The target was a DsrE/DsrF-like family protein from Alcanivorax.

Target sequence: MANHTLYIATGSHPFSSQFQEMLDMLLTGAAFGQATTLWLTPPALATLKLCPNDTLMQLADFGVRCVTEKPGRGENTTAATPCPVSADPLGYDELLSLRTQCDQILVF

Starting nanobody sequence: QVQLQESGGGLVQAGGSLRLSCAASGSTSGIYFMGWYRQAPGKEREQVAGITRRGSAVYADSVKGRFTISRDNDTVYLQMNSLKPEDTAVYYCAARELGPTVFGPRIIYWGQGTQVTVSS

This is the structural model for those sequences.
Amino acid sequence: MANHTLYIATGSHPFSSQFQEMLDMLLTGAAFGQATTLWLTPPALATLKLCPNDTLMQLADFGVRCVTEKPGRGENTTAATPCPVSADPLGYDELLSLRTQCDQILVF
Amino acid sequence: QVQLQESGGGLVQAGGSLRLSCAASGSTSGIYFMGWYRQAPGKEREQVAGITRRGSAVYADSVKGRFTISRDNDTVYLQMNSLKPEDTAVYYCAARELGPTVFGPRIIYWGQGTQVTVSS
């Protein structure tokens, strides 16, 4: 049994069957106690800002933590809509550490 | 830092009903999910039902349609109808707490367990 599962969202369209299936897997595992983290990569964030998904607002209710990559220096992202979920911005070393701590990694 | 007080177990004939309750006290603000596990002799402990703060409930396939979980603030209830001998187990209340960061442990608090025995 995996102690910690990491899902990496790479920009699949929010209405695609792949995206929906991965969210169902993520929520099912979390609902039954799987420690679960969702890494929203920059392409995934861009897609979600354009096509918001209400299911992401439910992830925290099931204990899913979301992480993002820290923005680059000199980039002002205040024009970007707020991320629809609370997320921890992590630097490169922190993201690597997170990946190495997870027993299972799923990309979508 | 969180205490769980369970009640409601007992002996019942097949087809009967029982209602379990679990009250959480202490530092409960970080609890995001509460529910019930059960463990029969010789089997692994399994989650049978759980509920979020906003009322979203999940159930194991083996109890869907027969068990109903509900909550009132920091107290959760499990209504168990149409009980079968295979539901005989020790039932444990559980509460899940998020740590302060993604790197911290996921914490689960357990009740002491209450015996449910379903006779045929």

Every structure and effect described here was computed from a model of the complex, not measured.

The P100K/R106D mutant probably bound less strongly than the starting nanobody, according to the prediction. In CDR3, Arg106 had rested on target Ala35 and hydrogen-bonded to the backbone of target Thr36, whereas Asp106 formed a salt bridge with target Arg65. Lys100 found no stable partner, and binder Gly99 lost its backbone hydrogen bond to Arg65. The new charge pair apparently did not offset the losses.

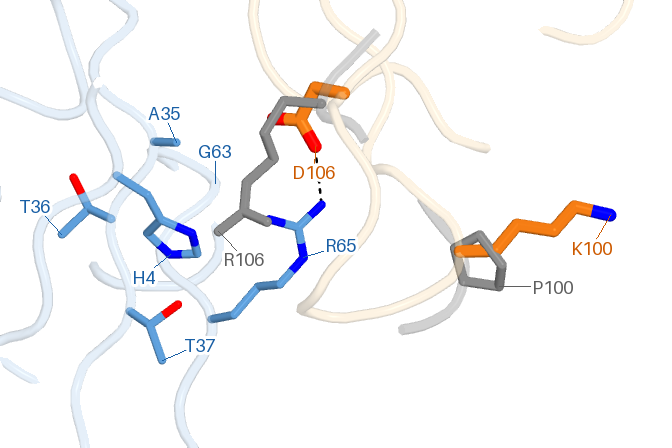
R106D and P100K near target Ala35, Thr36 and Arg65, with old side chains gray, new ones orange and target residues blue. Only one of the repeated predictions is pictured each time, with dashes for its possible hydrogen bonds; the discussion ignores those that don't recur across predictions.

Following S56L and L98K, the binder was predicted to bind far more weakly than the starting nanobody. Ser56 in CDR2 had grazed target Phe62, and Leu98 in CDR3 had lain against target Gly63. A lysine there might be repelled by nearby target Arg65, but the mutant could not be placed reliably, so the cause remained uncertain.

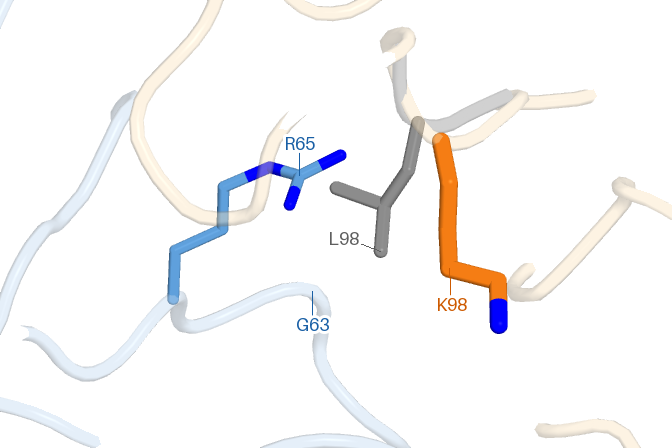
L98K near target Gly63 and Arg65, with the mutant laid onto the earlier pose.

G104D was expected to improve binding, and this mutant became the current lead. Neither glycine nor aspartate at this CDR3 position touched the target consistently, so contacts did not explain the gain. Aspartate may have restricted the loop's flexibility or supplied a favorable charge at longer range.

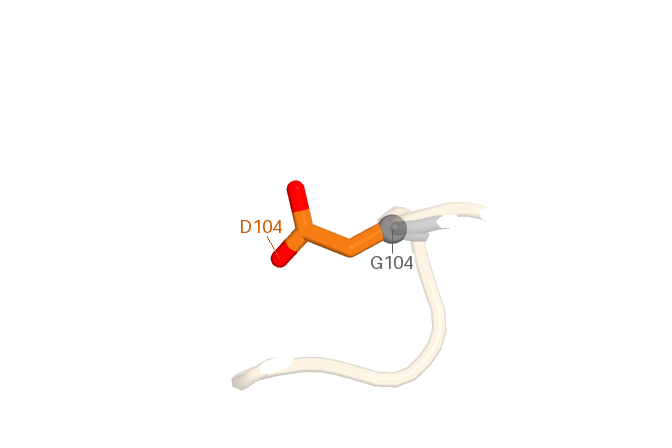
G104D, with no target residue close enough to be drawn.

The S56K/R106P mutant was predicted to bind more strongly and became the current lead, retaining G104D. Lys56 lay against target Phe62, which serine had only brushed. Pro106 kept the contact with target Ala35 and gave up the hydrogen bond to Thr36, but removed a positive charge from beside target Arg65. Binder Arg54 also gained a salt bridge with target Asp54 and contact with target Met57. Better CDR2 packing and reduced repulsion were both plausible causes, though neither edit was tested alone.

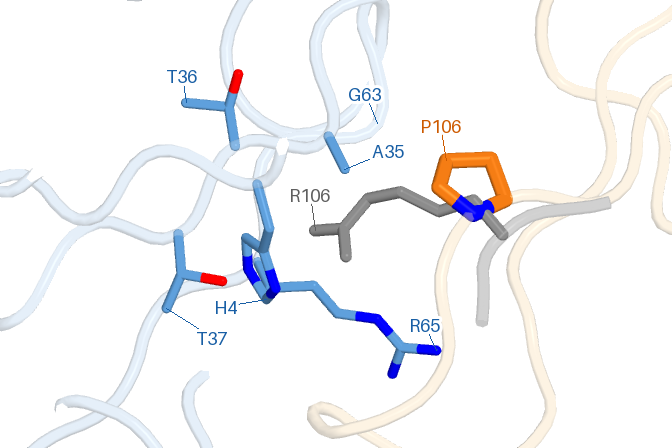
R106P near target Ala35, Thr36 and Arg65.

Following T52N and F103H, modelled binding was weaker than for the current lead. In CDR2, Thr52 had touched target Asp61 and Phe62, but Asn52 kept only Asp61. In CDR3, His103 retained the phenylalanine's contacts with target Ser97, Leu98 and Gln101 and added a hydrogen bond to Gln101, but lost Glu94. Greater polarity may have cost useful packing at either site.

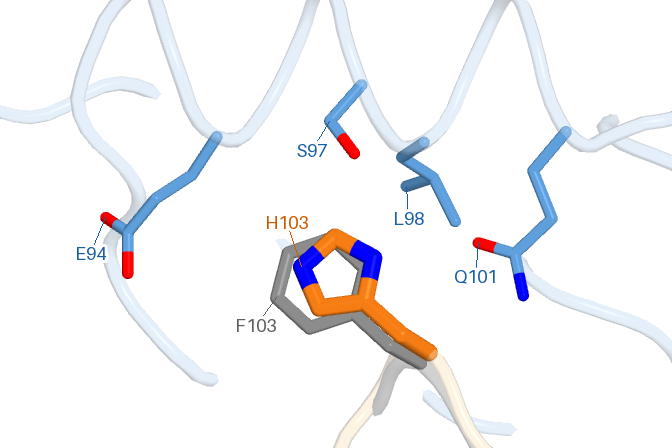
F103H near target Glu94, Ser97, Leu98 and Gln101.

G99I and F103W together were expected to weaken binding greatly. Ile99 preserved the backbone hydrogen bond to target Arg65. Trp103, however, only skimmed the surface where Phe103 had sat against the target helix spanning Glu94 to Gln101. The larger ring may have fitted poorly, although the added bulk at binder position 99 could also have contributed.

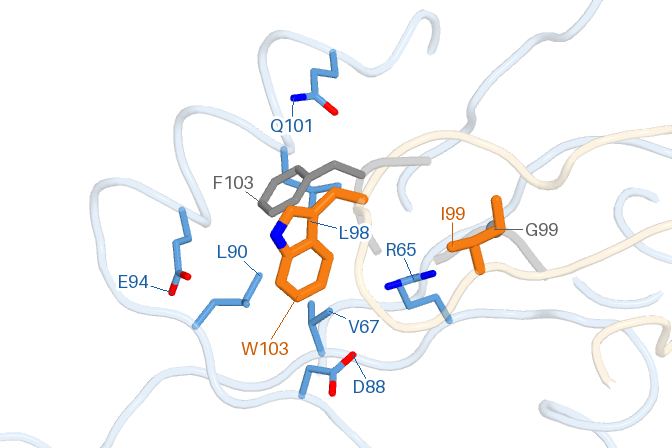
F103W and G99I near target Arg65, Glu94, Leu98 and Gln101.

The R54D mutant probably bound less strongly than the current lead, as modelled. Arg54 in CDR2 had formed salt bridges with target Asp54 and Asp61 and leaned on target Met57. Aspartate lost these interactions and put a negative charge near Asp61, likely turning attraction into repulsion.

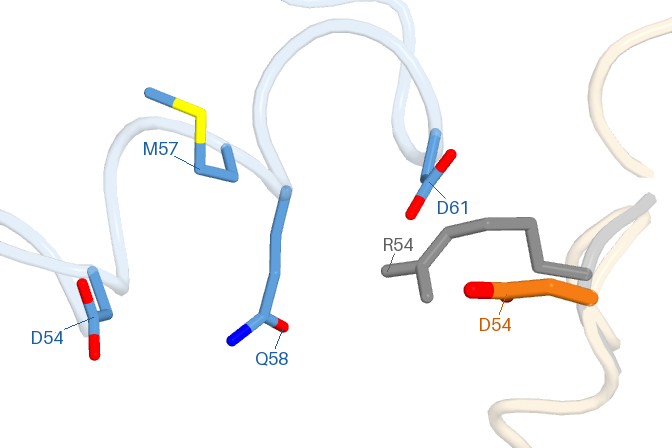
R54D near target Asp54, Met57 and Asp61.

Following R54Y and T101W, the binder was predicted to bind the target far more weakly. Tyr54 still touched target Asp61 but could not replace the arginine's salt bridges. Trp101 kept the backbone hydrogen bond to target Arg65, while neighboring binder Val102 lost contact with target Val67 and Leu90. Disturbing CDR2 and CDR3 together may explain the size of the drop.

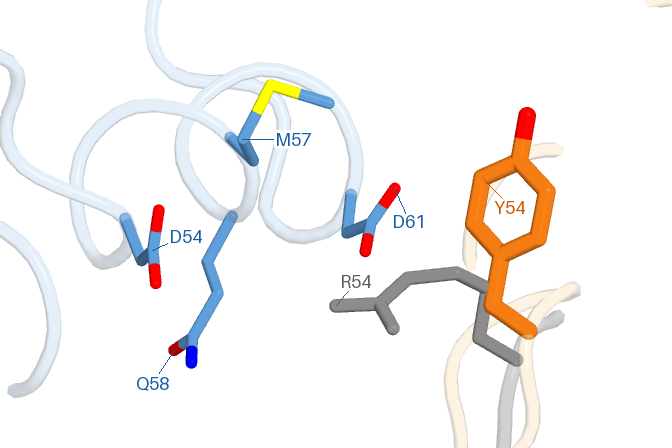
R54Y near target Asp54, Met57 and Asp61.

Y32M was expected to weaken binding greatly. Tyr32 in CDR1 had covered target Phe62 and Gly63, whereas methionine touched Asp61 and Gly63. Binder Arg54 also lost its hold on target Asp54 and Met57. This single edit suggested that the aromatic ring mattered both for packing against Phe62 and for positioning CDR2.

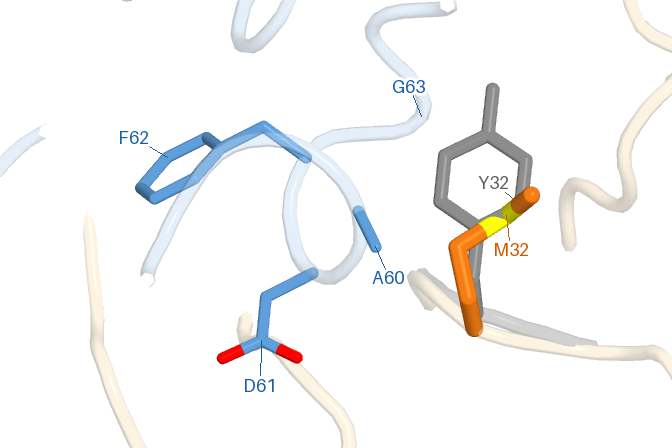
Y32M near target Asp61, Phe62 and Gly63.

The L98I mutant was computed to bind less strongly than the current lead. Binder Leu98 had contacted target Gly63 and Arg65, but isoleucine reached only Gly63, and binder Arg54 again lost target Asp54 and Met57. Since leucine and isoleucine are similarly hydrophobic, branching closer to the backbone was the likely problem.

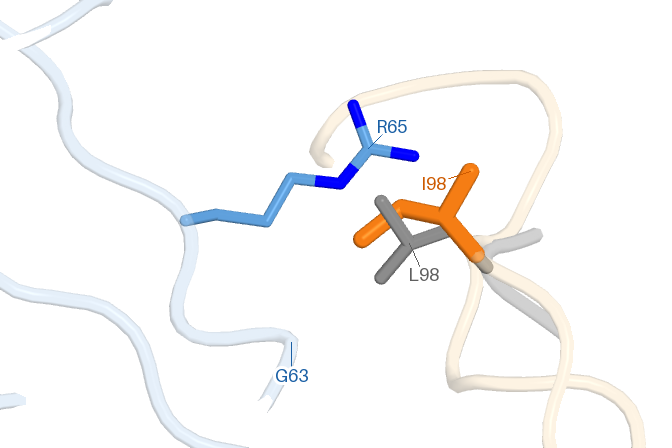
L98I near target Gly63 and Arg65.

Following K56Y, predicted binding was weaker. Tyr56 lay against target Phe62 as lysine had, but binder Val58 lost its contact with that ring, and binder Arg54 no longer reached target Asp54 or Met57. The tyrosine may have displaced its CDR2 neighbors, and it also removed a positive charge near an acidic surface.

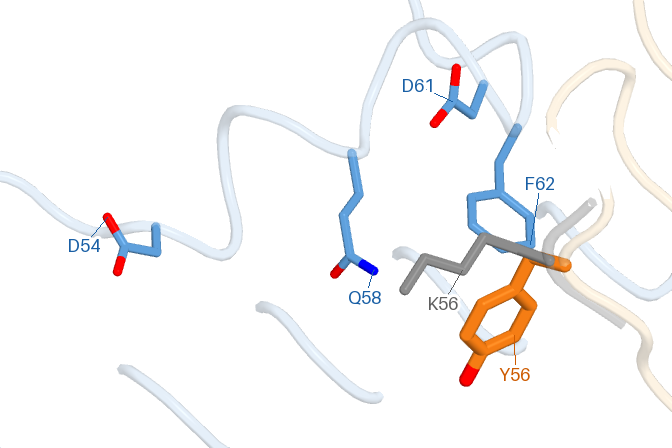
K56Y near target Asp54, Gln58, Asp61 and Phe62.

Y32P and Y59F together were expected to weaken binding sharply. Pro32 touched target Asp61 instead of Phe62 and Gly63, and Phe59 lost the tyrosine's faint contact with target Phe32. Binder Arg53 gained a salt bridge to Asp61, while binder Arg54 lost its bridge to target Asp54. By analogy with Y32M, removal of the Tyr32 ring was the likelier cause.

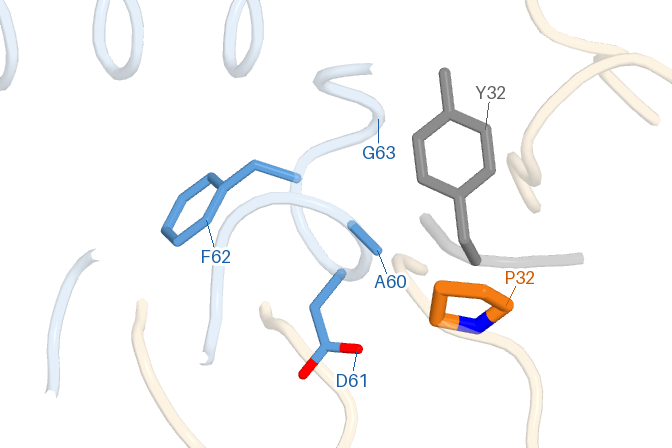
Y32P near target Asp61, Phe62 and Gly63.

The R54I/K56R mutant probably bound less strongly, judging from the prediction. Ile54 merely rested on target Asp61, while Arg56 took over the salt bridge to that residue and touched target Gln58 and Phe62. Neither reached target Asp54 or Met57, suggesting that an arginine elsewhere in CDR2 could replace only part of what Arg54 did.

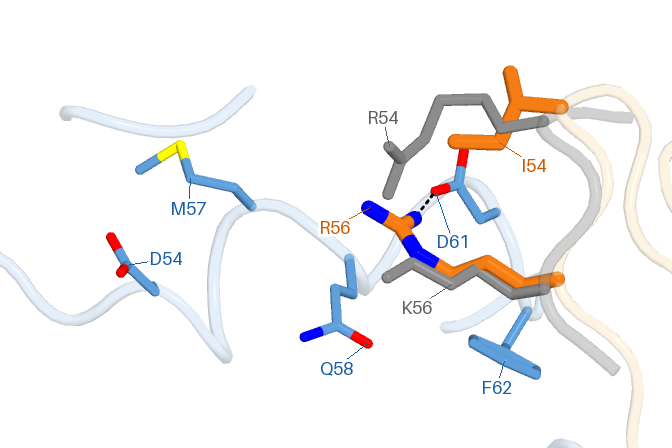
R54I and K56R near target Asp54, Met57, Gln58, Asp61 and Phe62.

Following T52A and P100Q, the binder was computed to bind more weakly than the current lead. Ala52 kept target Asp61 but lost Phe62, as Asn52 had, and binder Arg54 lost target Asp54 and Met57. Gln100, like proline, only grazed target Arg65. The missing threonine packing offered one explanation, and a looser CDR3 without its Pro100 offered another.

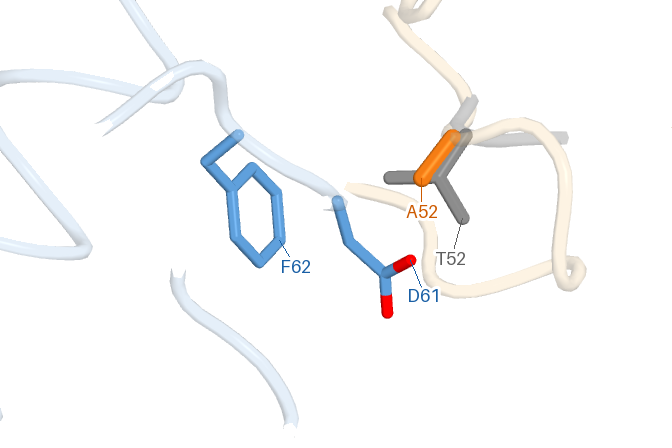
T52A near target Asp61 and Phe62.

P100Y was expected to weaken binding. Both side chains made only marginal contact with target Arg65, but binder Val102 shifted from target Val67 to Thr37, and binder Arg54 lost target Asp54 and Met57. Pro100 therefore seemed to contribute indirectly, perhaps by holding CDR3 in a suitable shape.

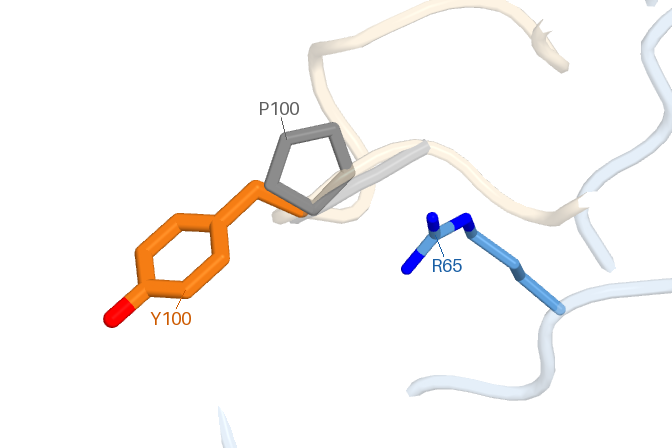
P100Y near target Arg65.

The R54H mutant was predicted to bind less strongly than the current lead. His54 touched and hydrogen-bonded to target Asp61, but made no salt bridge and did not reach target Asp54 or Met57. Being shorter and mostly uncharged, histidine was apparently unable to span this acidic patch.

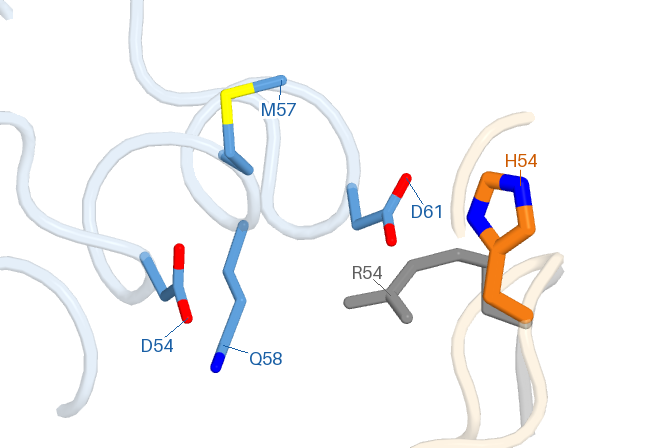
R54H near target Asp54, Met57 and Asp61.

Following Y32N and R54S, modelled binding was far weaker. Asn32 left target Phe62 and Gly63, touching Asp61 and hydrogen-bonding to the backbone of target Ala60. Ser54 offered a hydrogen bond to Asp61 in place of the arginine's salt bridges. These and other new hydrogen bonds seemed a poor exchange for aromatic packing and charge pairing.

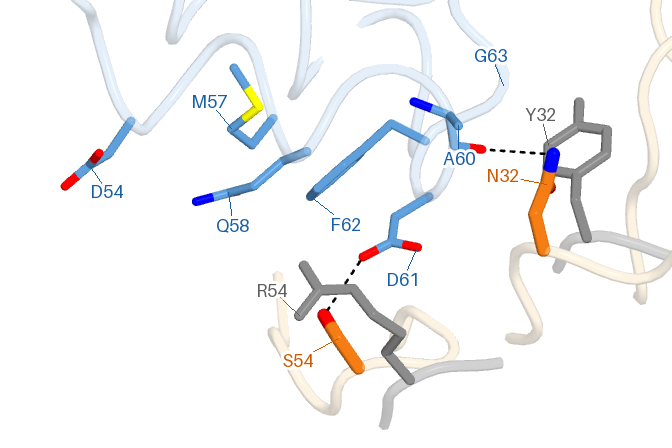
Y32N and R54S near target Asp54, Ala60, Asp61, Phe62 and Gly63.

Y32D and R54K together were expected to weaken binding greatly. Lys54 kept a salt bridge with target Asp61 but not target Asp54, and Asp32 scarcely reached target Gly63. Binder Phe33 lost target Phe62, while binder Gln47 and Arg96 lost their hydrogen bonds to the backbone of target Ala31. The result matched the other Tyr32 replacements, so it did not show whether lysine alone would be tolerated.

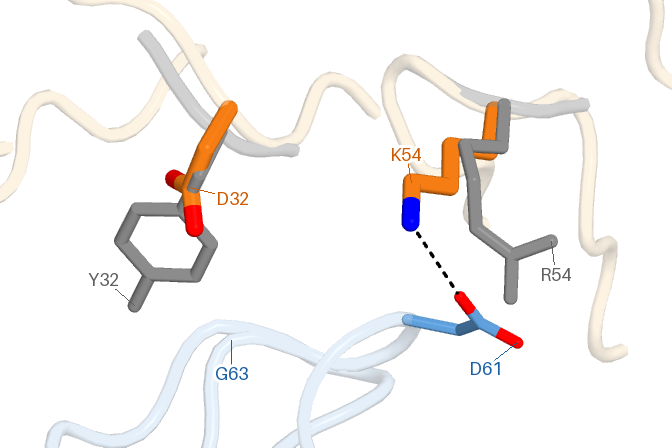
R54K and Y32D near target Asp61 and Gly63, with the old binder laid onto the new pose.

The Y59D/F103Y mutant was predicted to bind about as strongly as the current lead and was not carried forward. Asp59, like tyrosine, only brushed target Phe32. Tyr103 stayed against target Ser97, Leu98 and Gln101, exchanging a backbone hydrogen bond to Gln101 for a bond to the backbone of target Glu94. Keeping a six-membered aromatic ring probably preserved the fit.

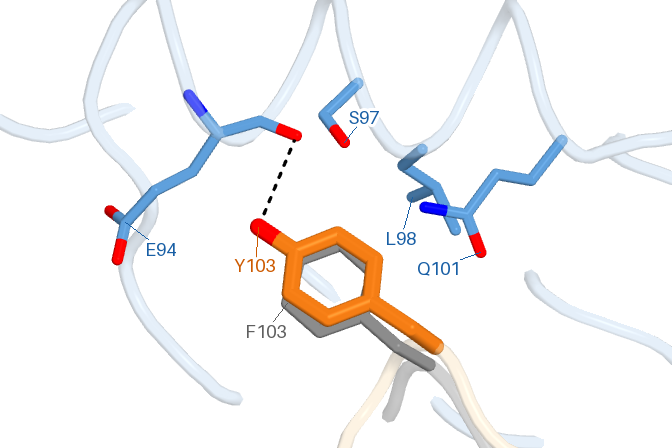
F103Y near target Glu94, Ser97, Leu98 and Gln101.

The best design overall carried S56K, G104D and R106P. It was predicted to bind far more strongly than the starting nanobody, with moderate confidence in the modelled interface.

Final nanobody sequence: QVQLQESGGGLVQAGGSLRLSCAASGSTSGIYFMGWYRQAPGKEREQVAGITRRGKAVYADSVKGRFTISRDNDTVYLQMNSLKPEDTAVYYCAARELGPTVFDPPIIYWGQGTQVTVSS

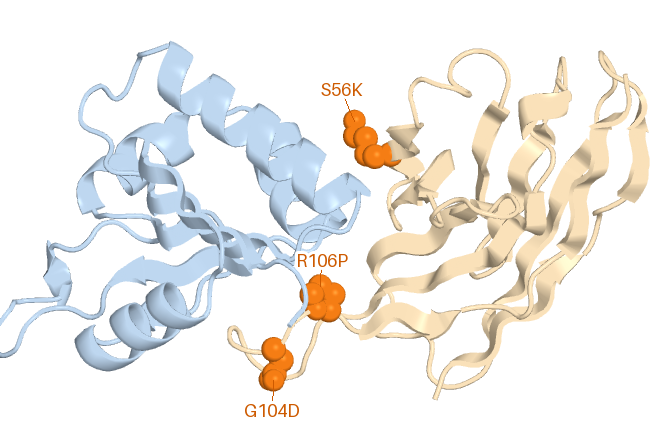
The final complex, with the target pale blue, the binder pale orange and the side chains changed by S56K, G104D and R106P as orange spheres.

The predictions favored a binder that surrounded target Phe62 and met the neighboring acidic residues with positive charge. Binder Tyr32, Phe33, Thr52, Lys56 and Val58 all contacted that ring, and every mutant lacking Tyr32 fared far worse. Binder position 54 was best served by arginine, the only residue tried there that spanned target Asp54 and Asp61. Binder Gln47 and Arg96 added hydrogen bonds to the target backbone around Ala31, although neither was varied.

In CDR3, the predictions favored leucine at 98, proline at 100, aspartate at 104 and phenylalanine at 103 against the target's Glu94 to Gln101 helix, with tyrosine an apparent alternative at 103. Proline at 106, tested only alongside Lys56, avoided a like charge beside target Arg65. The backbones of binder Gly99 and Thr101 held that arginine, while binder Val102 supplied hydrophobic contact with target Val67 and Leu90. The changes to avoid, on these predictions, were removing the ring at binder position 32, placing an acidic or neutral residue at 54, altering the branching at 98 and putting tyrosine at 56 or 100. Paired edits also cautioned against replacing Thr52, against histidine or tryptophan at 103, and against trading established packing for new hydrogen bonds.